A single lysine stood out on the target's binding face, the only positively charged side chain in a site rich in acidic and aromatic residues. The target was a DUF2147 domain-containing protein from Neptunitalea chrysea, possibly just one domain of it, and the binder was an 88-residue minibinder. All structures and binding effects described here were computed, and none was measured.

Target sequence: MKLKYIVGVVIMMLSFKLSAQQTQPNMAQKLIGTWVSEDDTKLKLVIGNTTYSEYYDGELLETFGYMIGPQCGDETDFNAQFLKSTDASGQEFCYELYGADANGSGVLSMRYLGNGKIFVYNKQ

Starting binder: MSEEFRKRAEEIAKGFSDALLFYVERLAEKQAKNPDPELFKKLFELAKEKGAEEDFEEFLEEYEEGGDPYELFLFIALVIYEVKFRRR

That lysine was the target's K117. Binder helix 2 lay across the target's strands, running from the loop bearing D39 and D40 toward D87, while binder helix 5 met the target's Y56, E59 and L61. Each variant was built on, and compared with, the incumbent, meaning the best design up to that point. Replacements always refer to the binder.

The K30P variant was predicted to bind far less tightly than the starting design. On helix 2, K30 had formed salt bridges with the target's E62 and D87 and rested against Q91 and F93. With proline there was no reliable pose. Proline lacks the backbone NH that a helix needs, so distortion of the binding helix was a likely cause.

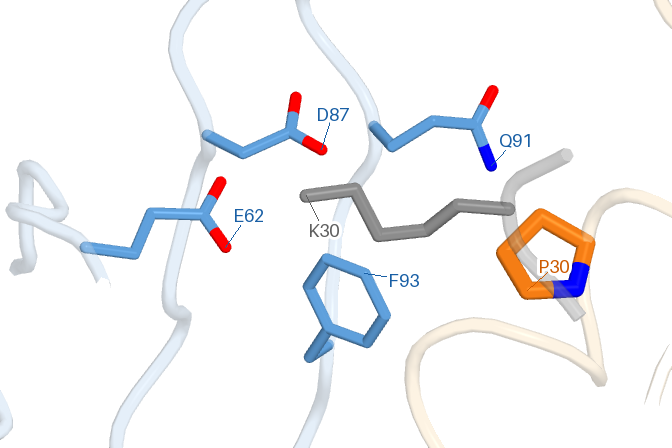
K30P is shown near target E62, D87, Q91 and F93, with the old side chain gray, the new one orange and target residues blue, as in all the close-ups. Here and below, any dashes link polar atoms that lie close in one sampled model; a bond that most other predictions lack is treated as absent in the text.

Predicted binding with Y23W held. Tyrosine and tryptophan both lay against the target's L61 from helix 2, so the larger ring apparently fitted without adding anything useful. The starting design remained the incumbent.

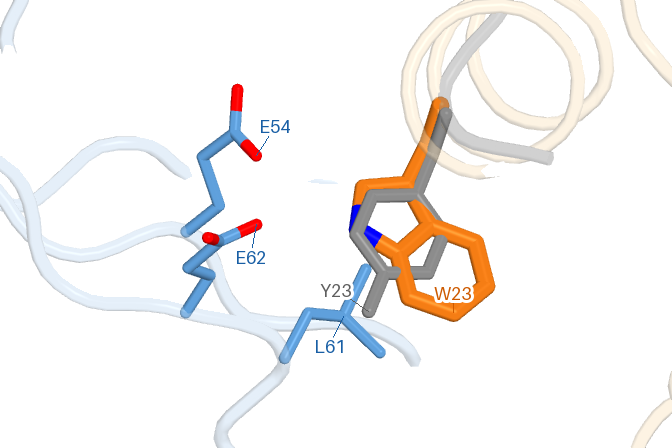
Y23W is shown with target E54, L61 and E62.

If tested, L20V was expected to come out behind the incumbent. Both side chains touched the target's Y56, so the contacts alone did not explain the loss. Valine is shorter and branches next to the backbone, and it may have covered the ring less well or suited helix 2 less.

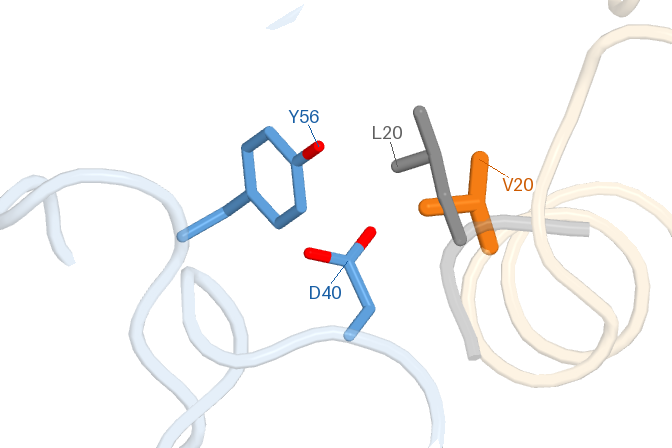
L20V is shown with target D40 and Y56, the old binder laid onto the new pose.

With E82R engineered in, the target was predicted to find the binder a tighter partner. Neither side chain at this helix 5 position made a lasting contact with the target. Swapping a negative charge for a positive one may have eased repulsion from the acidic site, or helped the binder's own fold. E82R was carried forward.

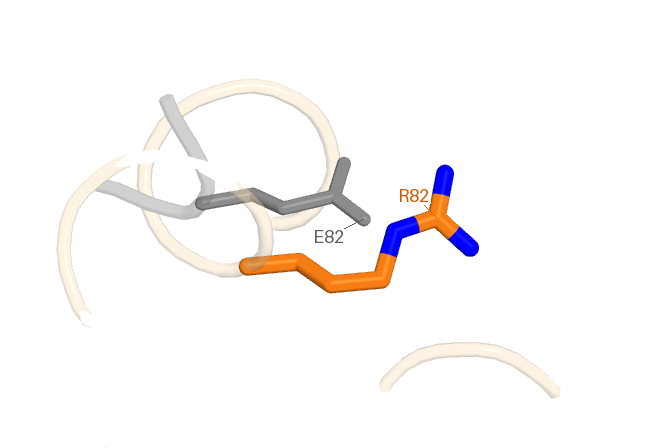
E82R is shown with no target residue close enough to draw.

With K30I in place, the modelled binder plausibly bound far worse. The lysine had paired with the target's E62 and D87 and touched F93, whereas isoleucine gave no dependable pose. Isoleucine branches at its beta carbon, and its bulk near the backbone may have fitted poorly beside these acidic residues.

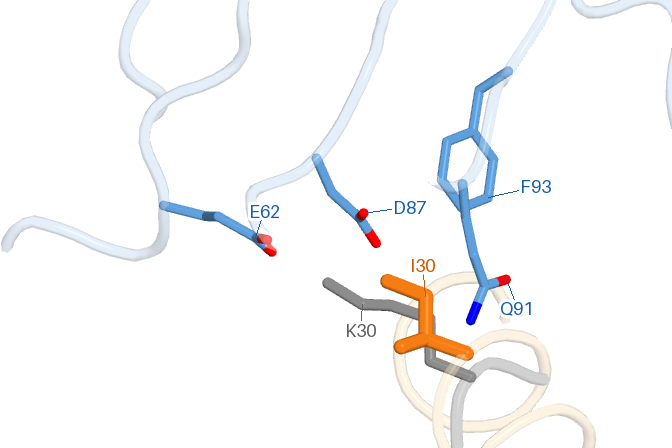
K30I is shown with target E62, D87, Q91 and F93.

The paired replacements F22N and R86L tightened the binder's predicted hold. On helix 2, F22 had sat among the target's Y95, Y112 and F119. Asparagine stayed against F119 and hydrogen-bonded to N115. On helix 5, R86 had made no lasting contact, and leucine only grazed the target's Y56.

The neighbouring contacts also rearranged. Binder D18 gained a salt bridge with target K117, Y23 a hydrogen bond to the backbone of target L61, and R26 a hydrogen bond to target Y95. Meanwhile R26 let go of the target's E62 and F64, and K30 of F93. A smaller residue 22 may have let the helix settle differently, but neither replacement was tried alone, so the credit belonged to the pair. Both entered the incumbent.

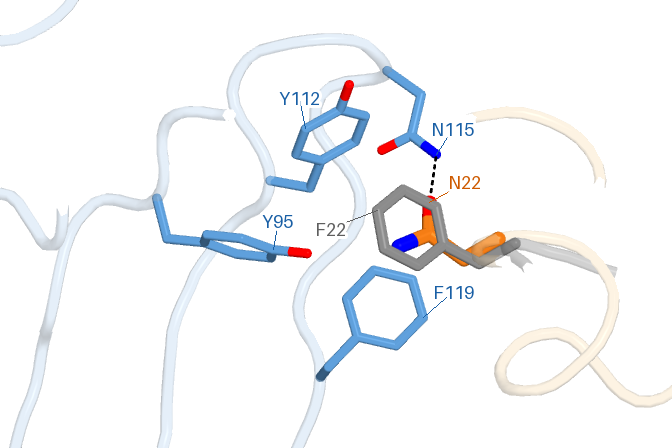
F22N is shown with target Y95, Y112, N115 and F119.

The variant combining S17I and L21Y was predicted to bind far less tightly than the incumbent. S17, in the loop before helix 2, had hydrogen-bonded to the target's D40, and L21 had brushed K117. No credible pose remained. Isoleucine cannot offer a side-chain hydrogen bond and tyrosine adds bulk, so either could have been responsible.

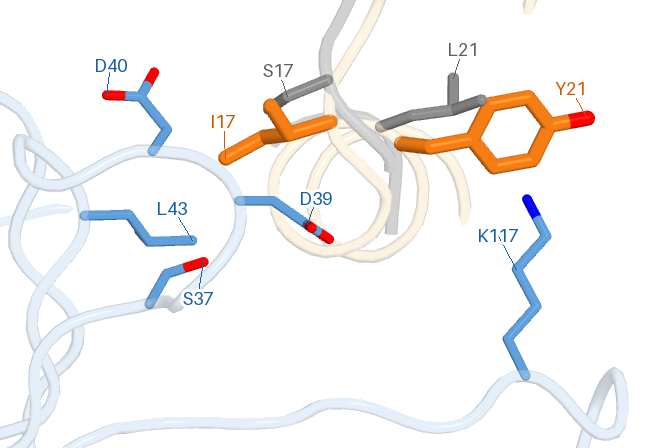
S17I and L21Y are shown with target S37, D39, D40, L43 and K117.

Predicted binding with K30F and F85L worsened sharply. K30 had paired with the target's E62 and D87, while F85 on helix 5 had covered Y56, E59 and L61. The variant had no trustworthy pose. It put a large ring beside acidic residues and removed one from a largely hydrophobic patch, and the two effects could not be separated.

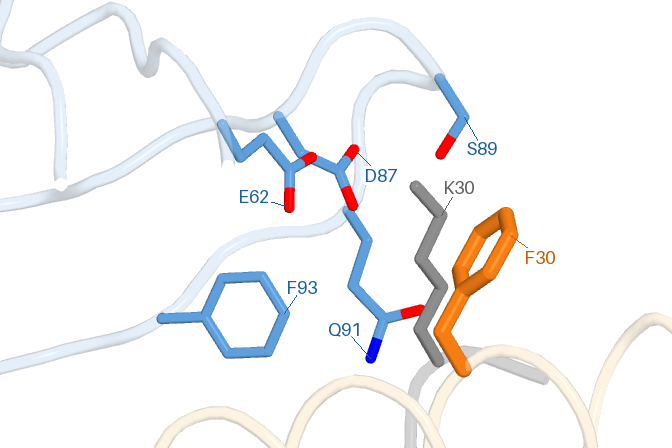
K30F is shown with target E62, D87, S89, Q91 and F93.

If tested together, N22S and R26K were expected to fall behind the incumbent. Serine still touched the target's F119 but lost the hydrogen bond to N115. At position 26 on helix 2, lysine kept arginine's salt bridge with target E54, its hydrogen bond to Y95 and its contact with F93. It no longer met Y112, and neither did binder E29, although K30 regained target F93. Weaker contact around the target's Y112 and N115 may have caused the decline.

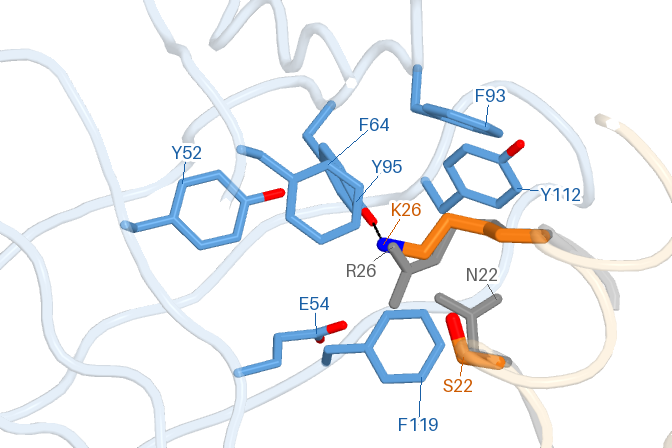
R26K and N22S are shown with target Y52, E54, F64, F93, Y95, Y112 and F119.

Engineering in V83R gave the target a tighter partner in the prediction. Neither valine nor arginine at this helix 5 position held a steady contact, so no direct interaction explained the gain. As with E82R, added positive charge may have complemented the acidic site from a distance. V83R joined the incumbent.

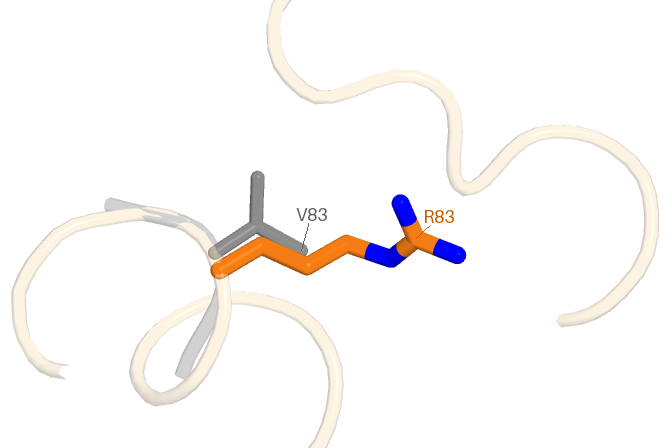
V83R is shown with no target residue near enough to draw.

With R26V in place, the computed binding was much worse. Arginine had reached the target's E54 and Y95 while lying against F93 and Y112. Valine touched only Y112 and F119, and the pose shifted. Binder D18, A19 and N22 lost their respective contacts with target K117, L43 and N115. New contacts, including a salt bridge from binder E25 to K117, did not compensate. The long, positive side chain appeared to help hold the whole helix in position.

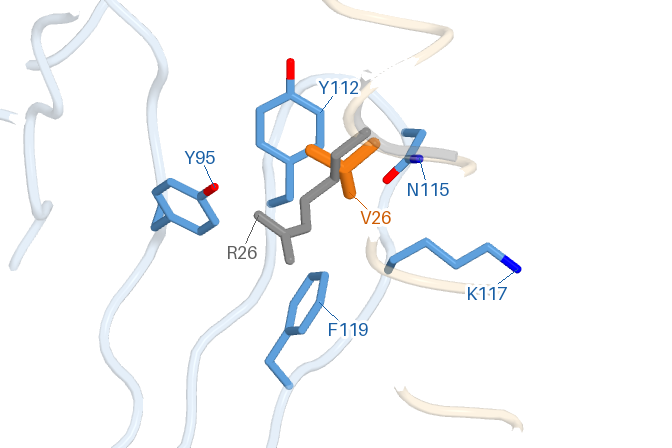
R26V is shown with target Y95, Y112, N115, K117 and F119, the old binder laid onto the new pose.

Replacing S17 and E29 together, as S17N and E29L, left the predicted hold far looser. Asparagine preserved the hydrogen bond to the target's D40. On helix 2, E29 had hydrogen-bonded to the target's Y112 and packed against it, whereas leucine scarcely reached it. Binder E25 also lost its hydrogen bond to target N115, while K30 picked up F93. These changes cast suspicion on E29L, though it was not isolated.

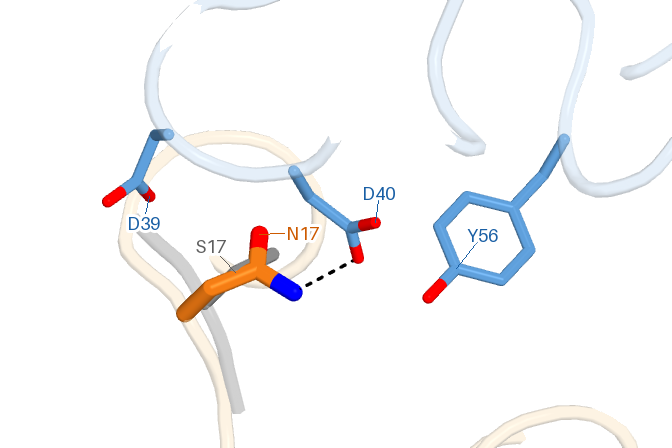
S17N is shown with target D39, D40 and Y56.

The variant carrying S17N and D18M was predicted to bind less tightly than the incumbent. Asparagine again kept the bond to target D40. On helix 2, methionine retained the backbone hydrogen bond to target D39 and removed the like charge beside it, but traded the salt bridge with K117 for packing against K117 and F119. That may have been a poor trade, although S17N appeared in both this variant and the previous one and could have carried its own cost.

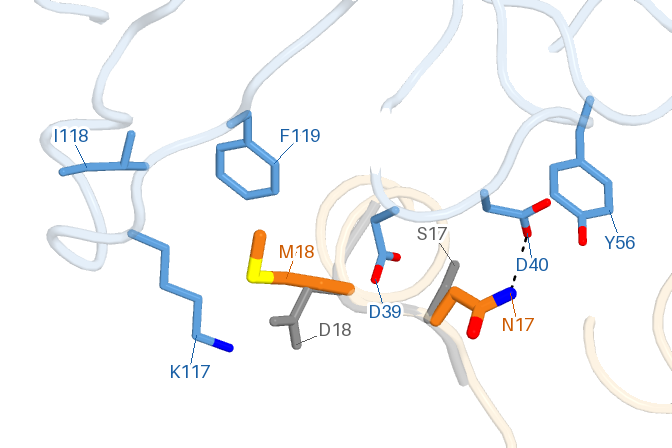
D18M and S17N are shown with target D39, D40, Y56, K117, I118 and F119.

Predicted binding with K30A held steady. Alanine gave up the salt bridge with the target's D87 and touched Q91 instead, while binder Y23 gained contact with target E54 and a hydrogen bond to E62. The lysine's charge was therefore dispensable in this background. Since alanine is small and favors helices, the earlier losses at position 30 more likely reflected backbone strain or awkward bulk. The incumbent kept K30.

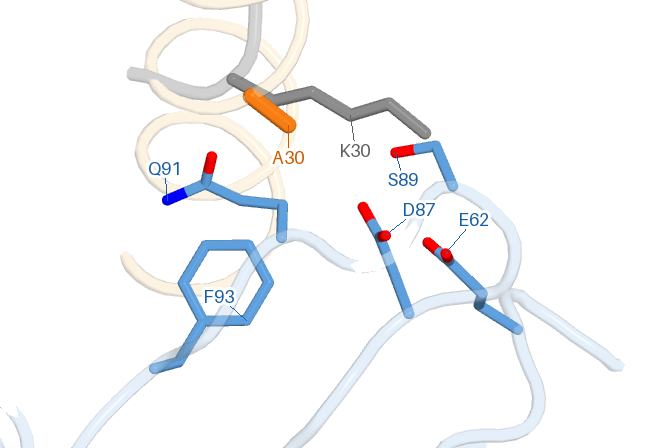
K30A is shown with target E62, D87, S89, Q91 and F93.

If tested, S17R was expected to come out level with the incumbent. Serine's hydrogen bond to target D40 gave way to one from arginine to the backbone of D39, with packing against both aspartates. One polar contact seemingly substituted for another, and the added charge brought no evident benefit. S17 stayed.

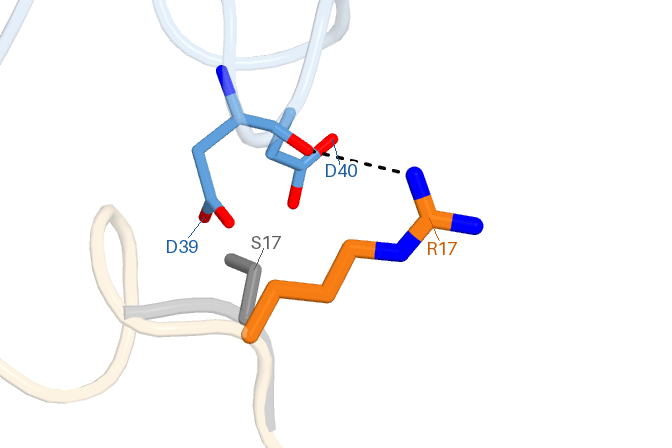
S17R is shown with target D39 and D40.

With N22D engineered in, the target was predicted to find an essentially unchanged partner. Aspartate stayed against the target's F119 and hydrogen-bonded to Y95 in place of N115, but brought a like charge near E54. Binder Y23 gained contacts with target E54 and E62, while E29 lost its packing on Y112. Gains and losses apparently cancelled, and N22 was retained.

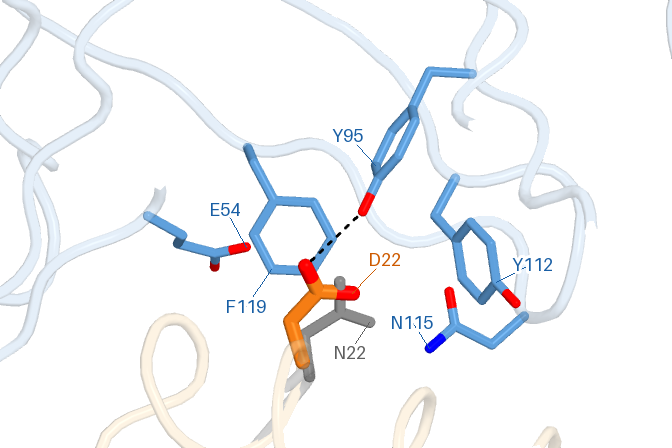
N22D is shown with target E54, Y95, Y112, N115 and F119.

With R26K alone in place, the modelled binder plausibly bound about the same. Lysine reproduced arginine's contacts with the target's E54, F93, Y95 and Y112, while binder Y23 gained E62 and K30 gained Q91. Either long, positive side chain seemed to serve. This pointed to N22S, or the combination, as the trouble in the earlier pair, although that variant had lacked V83R. The incumbent was unchanged.

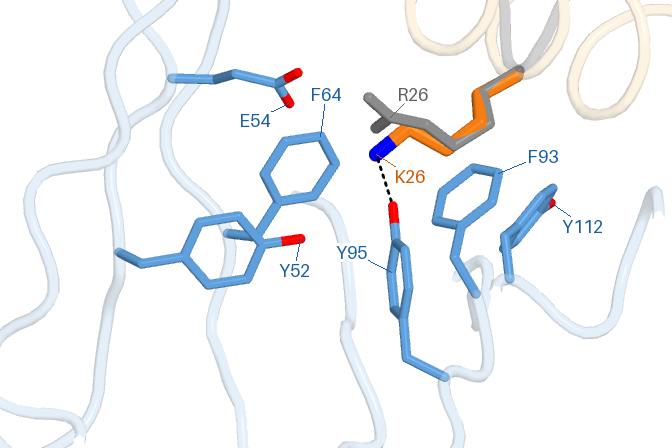
R26K is shown with target Y52, E54, F64, F93, Y95 and Y112.

The replacements D18E and R26T together loosened the predicted hold. Glutamate remained near the like charge of target D39 but lost the backbone hydrogen bond to it and the salt bridge with K117. Threonine touched the target's Y112 and F119 and hydrogen-bonded to N115, leaving E54 and Y95 behind. The pose shifted, with binder A19 leaving target L43, N22 losing N115, and Y23 bonding to E54. The resemblance to R26V suggested that a short residue 26 was again at fault, though D18E may have contributed.

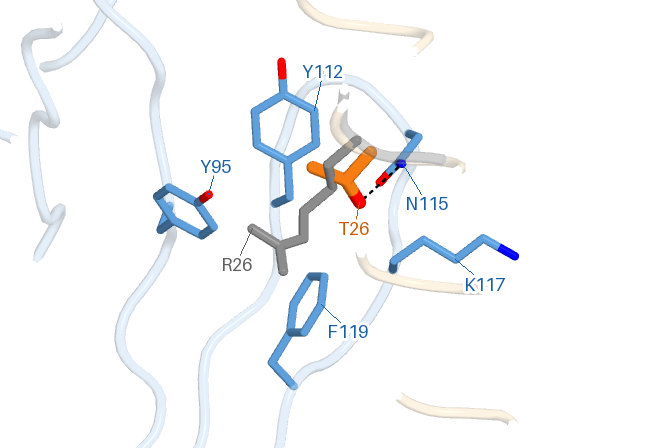
R26T is shown with target Y95, Y112, N115, K117 and F119, the old binder laid onto the new pose.

The A19E variant was predicted to bind less tightly than the incumbent. On helix 2, alanine had rested on the target's L43 and made a backbone hydrogen bond to D39. Glutamate hydrogen-bonded to S37 and touched more of the target, but placed a negative charge beside D39 and D40. The backbone bonds from binder residues 18 and 19 to D39 disappeared, as did that from Y23 to target L61. Repulsion and crowding probably outweighed the new contacts, which included a salt bridge from binder R26 to target E62.

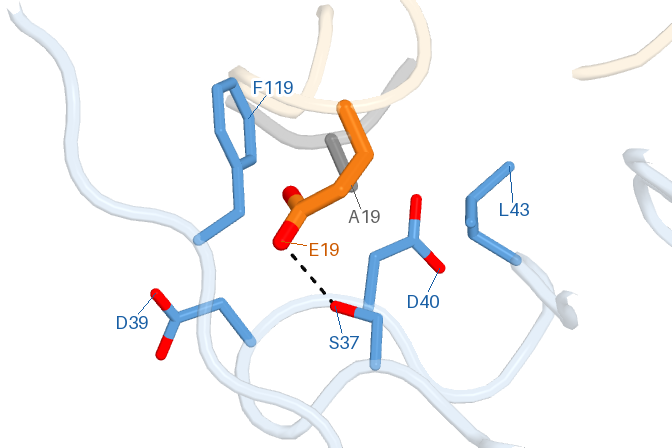
A19E is shown with target S37, D39, D40, L43 and F119.

The best design overall carried F22N, E82R, V83R and R86L. It had a confidently modelled interface and was predicted to bind far better than the start.

Final binder: MSEEFRKRAEEIAKGFSDALLNYVERLAEKQAKNPDPELFKKLFELAKEKGAEEDFEEFLEEYEEGGDPYELFLFIALVIYRRKFLRR

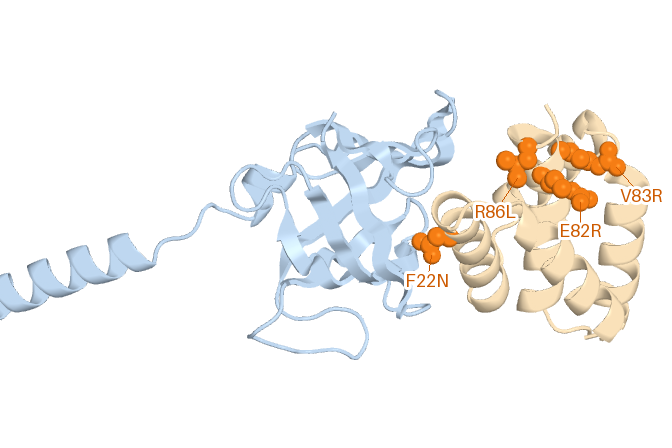
The whole final complex is shown with the target pale blue, the binder pale orange and the side chains that differ from the start as orange spheres.

The predictions favored an intact helix 2 anchored by a long, positive residue at binder position 26, arginine or lysine, reaching the target's E54 and Y95 across F93 and Y112. They favored alanine at 19 against target L43, leucine at 20 against Y56, an aromatic ring at 23 against L61, and asparagine or aspartate at 22 against F119. Serine or arginine served at 17 beside the target's acidic loop, and lysine or alanine at 30. Binder D18 paired with target K117, E29 with Y112, and F85 with the Y56 and L61 patch also looked worth keeping, though each was replaced only alongside another residue. On helix 5, arginines at 82 and 83 were favored despite making no steady contact.

The choices the predictions disfavored were proline or isoleucine at 30, short branched side chains at 20 or 26, and a negative charge at 19 beside the target's D39 and D40.